The target is a NADAR family protein from Anaerolineae.

Target sequence: MSENEISAFRGPHDFLSNFYAADVELEGAEYPTIEHAFQAAKSLDFAERRAVKNAKTASEAKRMGRKIKRRADWFDVSLVIMENLVRQKFTRYPELGSKLLETGDADLIEGNNWNDRFYGAVYDTNRNVWMGENHLGKILMKVRDELKQEAK

Starting minibinder: GLDFTFVGLDDEENSERLIAFFRERADAAETAEEREMYEILASILAGMPSNLEEGFNAILDYAIRYYPKVAKELEALEDKYYATKAYYEALQ

Folding the sequences together gives this model.
């Protein structure tokens, strides 16, 4: 289905969410979702990483990540780590890669109402625009473009 | 603190009760800022699915940025939510 914008990573588009179950690898360990891996990456301590890996849900992994004292270089590496994890998800699972390609040229926006403007964006009803950096959406669209080029 | 009590494992029911709790706190607020803050917390939960694991992450993402004292109270409530969940899961 072709849309000009996909801004809810739920329901038919839940596969775009970092919470979607798809094993990814981070520095020699497997994690059940991108969210688990990303939150674990905040720590350089193997015991903390293992605890996050074993979280029952991605939401629990995010909660645990909130309590981690982040590695000193976190903001220097976090986008590269996220991009690598997203690329893995959509290349390791061909069916997910196909679903990402089916989004066509739609803008992919991680919309939220709790003011996360770095990885996502918040809708400004006065201006009728999304406000935020939308780094997850940008990474998803970059990976989608890479998959399009590989299919040529 | 936040003197809210969870009833069982029903996130839909507990989410509705928590939304009402925040709206009651907004109605009782002494300042416009406090009123607006509780209204936003209620609005965040009302505007998303009733999954309270995700709900707590959302309201904490907001509160940590703007109201760190309330964020501490919300973290304590989140801890109670997970303790309640573990308790009822162990009974099954």
């Amino acid at each position: 289905m072709s849309e000009n914008e996909i801004s809810a990573f739920r329901g038919p588009h839940d596969f775009l969410s970092n919470f979607y179950a798809a094993d990814v690898e981070l520095e020699g360990a497997e994690y059940p979702t991108i969210e688990h891996a990303f939150q674990a990456a905040k720590s350089l301590d193997f015991a903390e990483r293992r605890a996050v890996k074993n979280a029952k849900t991605a939401s629990e992994a995010k909660r645990m990540g909130r309590k981690i004292k982040r590695r000193a270089d976190w903001f220097d590496v976090s986008l590269v780590i996220m991009e690598n994890l997203v690329r893995q998800k959509f290349t390791r699972y061909p069916e997910l890669g196909s679903k990402l390609l089916e989004t066509g040229d739609a803008d992919l926006i991680e919309g939220n109402n709790w003011n996360d403007r770095f990885y996502g964006a918040v809708y400004d009803t006065n201006r009728n625009v999304w406000m935020g950096e939308n780094h997850l959406g940008k990474i998803l669209m970059k990976v989608r473009d890479e998959l399009k080029q590989e299919a040529k | 603190g936040l003197d809210f009590t969870f009833v069982g494992l029903d996130d839909e029911e507990n989410s509705e009760r928590l939304i009402a709790f925040f709206r009651e706190r907004a109605d009782a607020a002494e300042t416009a800022e406090e009123r607006e803050m509780y209204e936003i917390l209620a609005s965040i939960l009302a505007g998303m699915p009733s999954n309270l694991e995700e709900g707590f992450n959302a309201i904490l993402d907001y509160a940590i940025r703007y109201y760190p004292k309330v964020a501490k109270e919300l973290e304590a409530l989140e801890d109670k939510y997970y303790a309640t969940k573990a308790y009822y899961e162990a009974l099954q």

Every structure and binding outcome here comes from computation rather than experiment.

How does D61Y fare against the starting design? The binder's D61, in helix 3, forms a salt bridge with the target's K62 and both touches and hydrogen-bonds to its W114.

Prediction: It fares far worse, with no reliable placement on the target. Tyrosine brings bulk and no negative charge, so it probably cannot fill aspartate's role beside the lysine.

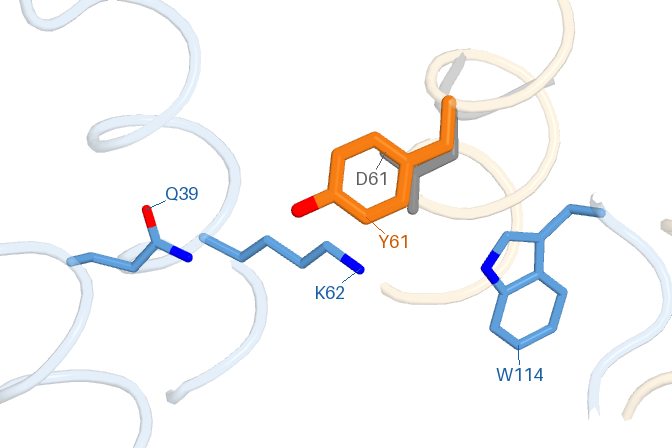
D61Y overlaid on the earlier pose near the target's Q39, K62 and W114, with the old side chain gray, the new one orange and target residues blue. Only one of the repeated predictions is pictured each time, with dashes for its possible hydrogen bonds; the text follows the consensus of the predictions, so the two can differ.

Is E78R a help, a hindrance or neither? The binder's E78, in helix 4, makes salt bridges with the target's R63 and R66.

Prediction: A large hindrance, leaving the binding position uncertain. Reversing the charge likely turns attraction to those arginines into repulsion.

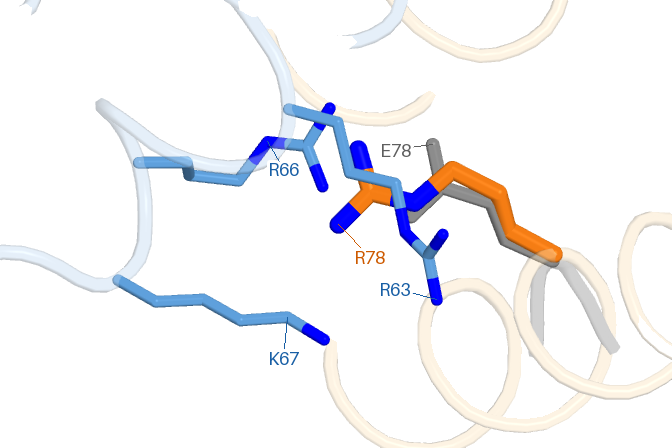
E78R overlaid on the earlier pose near the target's R63, R66 and K67.

Does E53D make the binder stickier? E53, in helix 3, hydrogen-bonds to the target's T57 and rests against S59, but also lies near the target's negatively charged E60.

Prediction: Yes, stickier. D53 hydrogen-bonds to S59, and the binder's Y62 gains contact with the target's N115. The shorter side chain may help by holding its charge away from E60. E53D is carried forward.

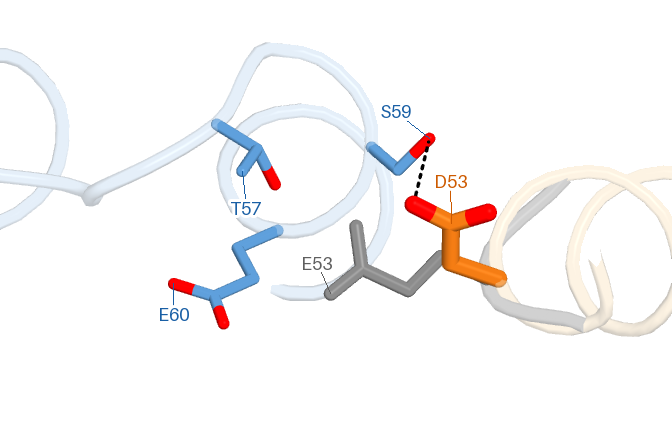
E53D with the target's T57, S59 and E60.

What happens to affinity with E54D? The binder's E54, next along helix 3, only grazes the target's F19 and S59.

Prediction: Affinity rises. D54 takes over the hydrogen bond to S59 from D53. Since one bond replaces another, the gain may reflect better geometry or a less mobile side chain. E54D is kept.

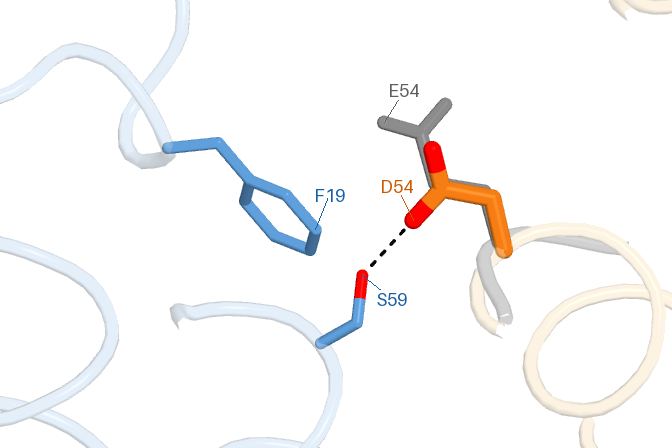
E54D with the target's F19 and S59.

How does D61Y fare now that both new aspartates are in place? In the best design so far, D61 pairs with the target's K62 and lies against W114.

Prediction: It fares worse. This time the complex can be modelled, with Y61 touching the target's W114, N115 and D116 and hydrogen-bonding to D116. However, the salt bridge is gone, and the binder's Y62 loses contact with W114. The new contacts apparently cannot make up for those losses.

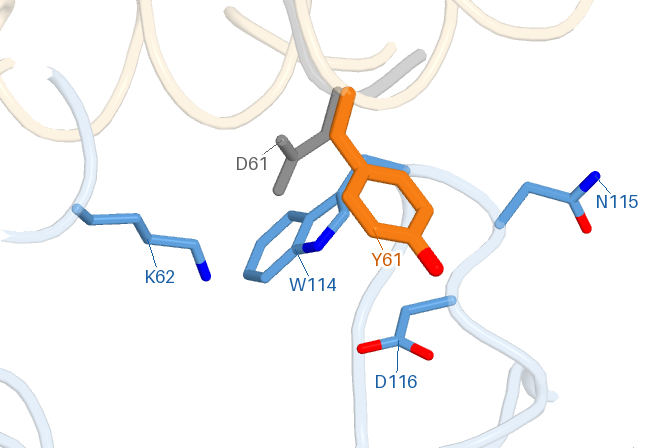
D61Y with the target's K62, W114, N115 and D116.

What is the verdict on Y62V+Y66I+Y82F? In the binder's helix 3, Y62 touches the target's W114 and N115, while Y66 touches and hydrogen-bonds to N115. Y82, in helix 4, leans on the target's R63.

Prediction: A hindrance. V62 retains only W114, I66 scarcely reaches N115, and F82 still meets R63. The binder's N57 gains a hydrogen bond to S59, but D53 loses contact there, and E78 and D79 lose their salt bridges to R63. Smaller, branched side chains may cover the target's loop poorly, though no single mutation can be blamed.

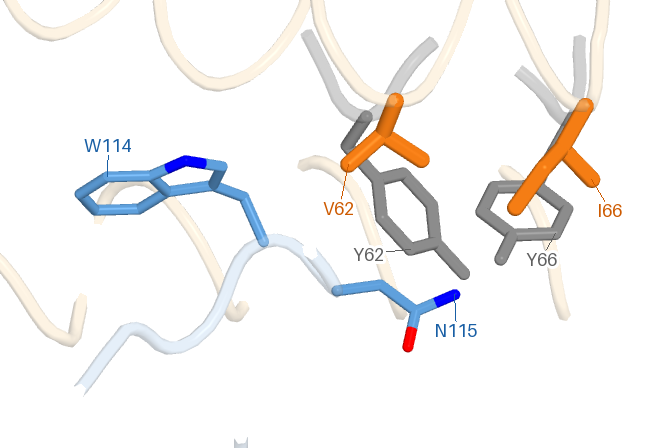
Y62V+Y66I with the target's W114 and N115.

Does D54T+N57A+Y82K make the binder stickier? D54 hydrogen-bonds to the target's S59, and Y82 rests on R63. N57, in helix 3, touches the target's K62 and hydrogen-bonds to R66 and the backbone of S59.

Prediction: No, far less sticky, and no dependable complex emerges. Alanine cannot make asparagine's side-chain hydrogen bonds, and lysine brings positive charge toward R63. Either could contribute, as could the change at 54.

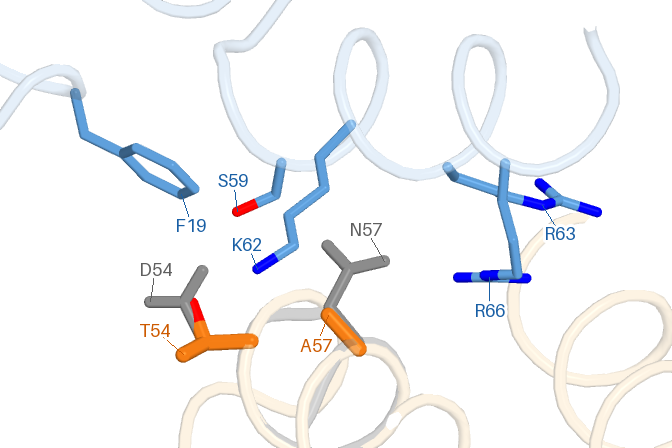
N57A+D54T overlaid on the earlier pose near the target's F19, S59, K62, R63 and R66.

What does G47W do to affinity? G47 sits in the binder's loop between helices 2 and 3, just brushing the target's N113.

Prediction: Affinity holds about steady. W47 spreads across the target's R10, N112, N113 and W114. The binder's S43 gains a backbone hydrogen bond to N113 and M48 reaches W114, while Y62 loses N115. The added surface may be offset by that loss or by the cost of replacing a flexible glycine. The mutation is not kept in this round.

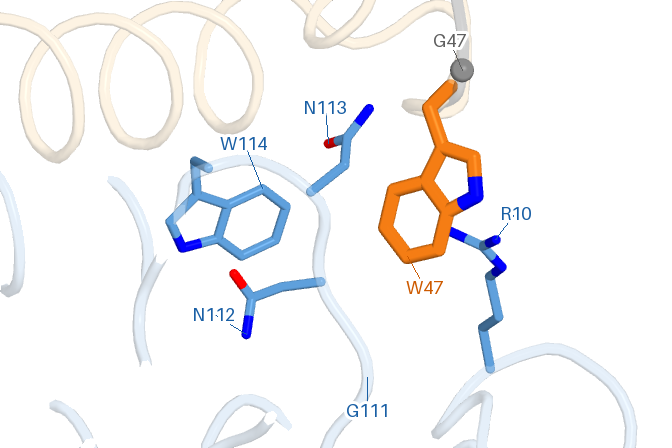
G47W with the target's R10, G111, N112, N113 and W114.

How does G47W+M48P+Y66F compare with the best design so far? The binder's G47 grazes the target's N113, its loop neighbor M48 has no lasting contact, and Y66 touches and hydrogen-bonds to N115.

Prediction: It fares better. W47 settles against N113, P48 lightly touches R10, and F66 stays against N115 without the hydrogen bond. S43 again gains its backbone bond to N113, while D53 loses contact with S59. Since G47W alone made little difference, the gain seems to need at least one of its companions. Proline might stiffen the loop in a useful shape, but its effect cannot be separated from that of Y66F. All three are carried forward.

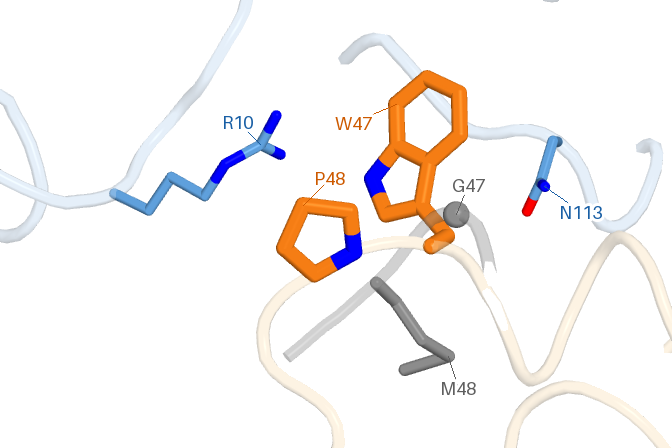
G47W+M48P with the target's R10 and N113.

Does A58E help, hinder or do neither? The binder's A58, in helix 3, fits against the target's W114.

Prediction: It hinders. E58 still touches W114, so the contacts alone do not explain the drop. A charged group may be costly to shield from water beside the tryptophan ring.

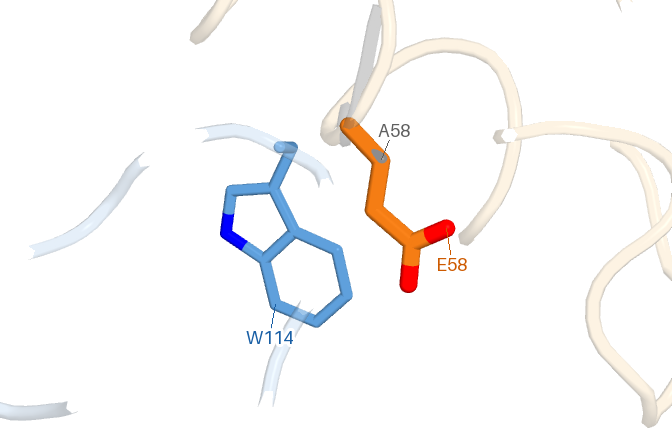
A58E with the target's W114.

Is the binder stickier with D61G+Y62F+R65A? In helix 3, D61 pairs with the target's K62 and touches W114, Y62 lies against W114 and N115, and R65 hydrogen-bonds to the backbone of both those loop residues.

Prediction: No, far less sticky. G61 and A65 make no lasting contact, and F62 only skims the loop. Losing a salt bridge, hydrogen bonds and packing together is the likely cause, and glycine may also loosen the helix.

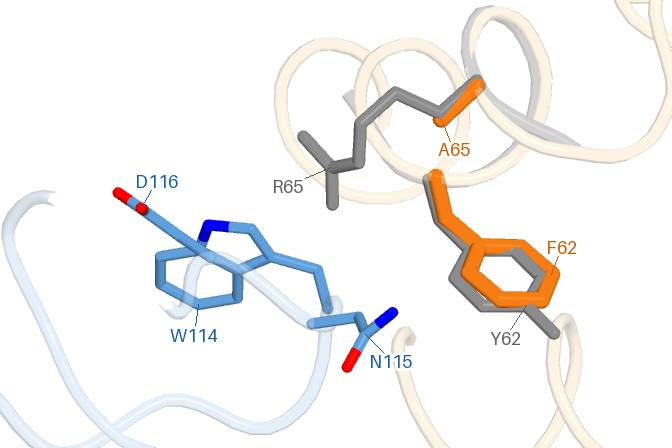
Y62F+R65A with the target's W114, N115 and D116.

Where does affinity go with I44W+F56Y+E75D? The binder's I44, in helix 2, nestles against the target's N113 and W114. F56 in helix 3 and E75 in helix 4 each make glancing contact with the target's R66.

Prediction: Affinity falls sharply, and the binder has no well-defined position. Tryptophan may be too large for the space isoleucine fills, although the other mutations could share the blame.

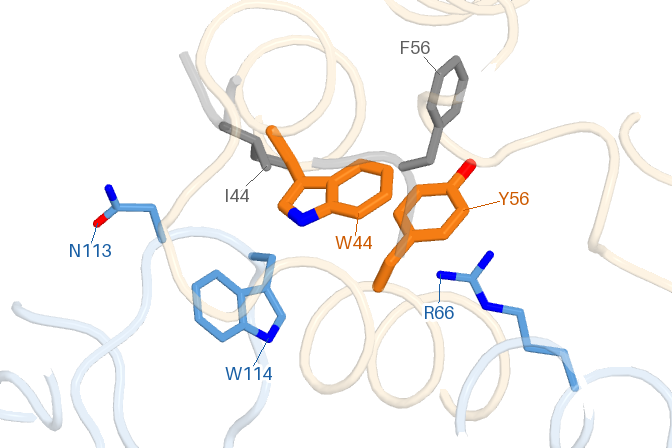
I44W+F56Y with the target's R66, N113 and W114.

How does N57H+D61E+Y82M fare? The binder's N57 hydrogen-bonds to the target's R66 and S59 backbone and touches K62. D61 pairs with K62 and touches W114, while Y82 rests against R63.

Prediction: It fares far worse, with no trustworthy bound arrangement. Histidine can still hydrogen-bond and glutamate keeps the charge, so exact length and shape may matter here. The loss of the aromatic ring at 82 is another possible cause.

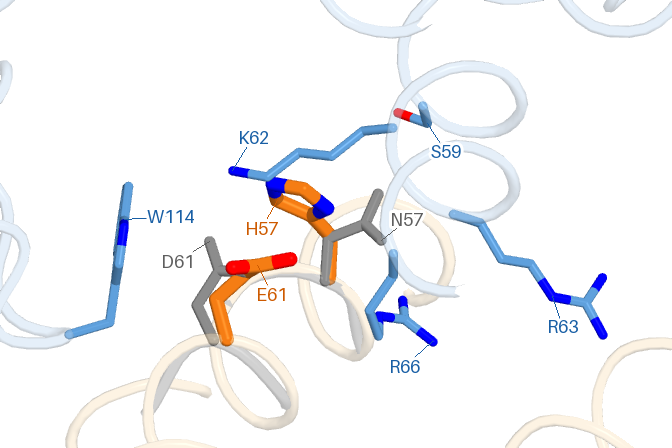
N57H+D61E overlaid on the earlier pose near the target's S59, K62, R63, R66 and W114.

Is S50G a help, a hindrance or neither? S50 lies in the binder's loop before helix 3 and has no persistent contact with the target.

Prediction: A help. G50 makes no steady contact either, so any explanation is indirect. Glycine allows backbone angles that are unfavorable for serine, which may let the loop relax. S50G is kept.

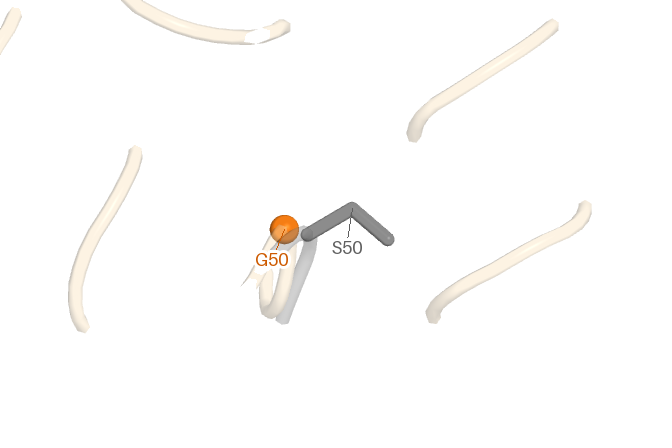
S50G, with no target residue close enough to draw.

Does E39R make the binder stickier? E39, in helix 2, makes no regular contact with the target.

Prediction: No, less sticky. R39 also stays clear of the target, yet the binder's W47 loses contact with N112, and E78 and D79 lose their salt bridges to R63. Added positive charge may be unwelcome near a basic target surface, or it may subtly shift the binder's helices. The earlier design stands.

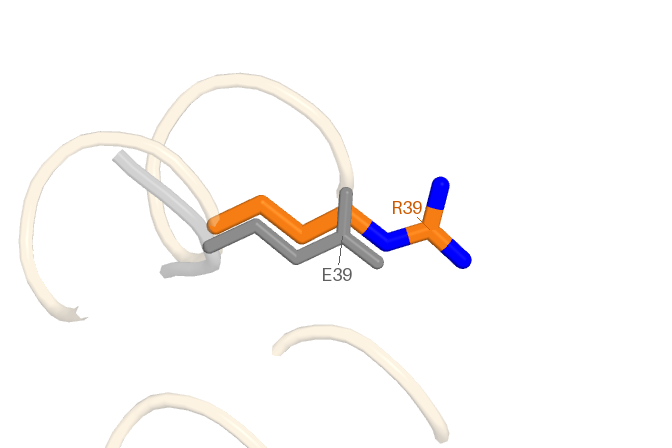
E39R, with no target residue close enough to draw.

The best design overall carries G47W+M48P+S50G+E53D+E54D+Y66F. It has a confidently modelled interface and is predicted to bind far better than the starting design.

Final sequence: GLDFTFVGLDDEENSERLIAFFRERADAAETAEEREMYEILASILAWPPGNLDDGFNAILDYAIRFYPKVAKELEALEDKYYATKAYYEALQ

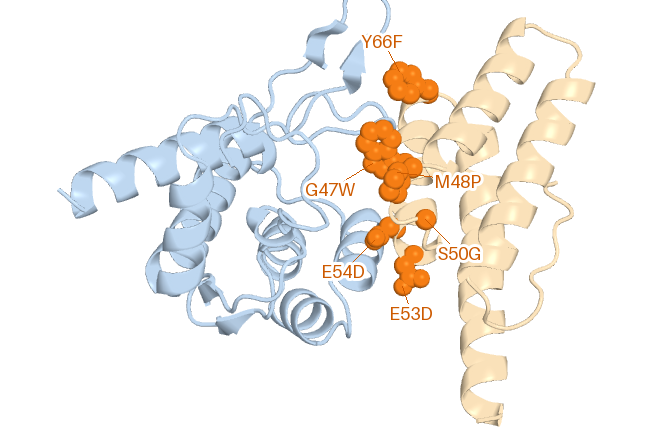
The final complex, with the target pale blue, the binder pale orange and side chains that differ from the start as orange spheres.

So what does this target want? Along its helix bearing S59, K62, R63 and R66, the predictions favor acidic and polar partners. That means short aspartates at binder positions 53 and 54 near S59, a hydrogen-bonding asparagine at 57, aspartate at 61 for K62, and E78 and D79 facing the arginines. The binder's L60 and I64 add nonpolar contact with R66, and Y82 with R63.

At the target's loop from N112 to N115, the predictions favor close packing: a small alanine at binder position 58, isoleucine at 44 and aromatic rings at 62 and 66, with S43 and R65 supplying hydrogen bonds. Apart from A58, support for these comes from modelled contacts and combined mutations. In the binder's own loop, glycine at 50 is favored alone, and W47 only in company with P48 and F66.

The predictions argue against arginine at binder positions 78 or 39, glutamate at 58, and trading the D61 salt bridge for a bulky ring, even one that touches more of the target.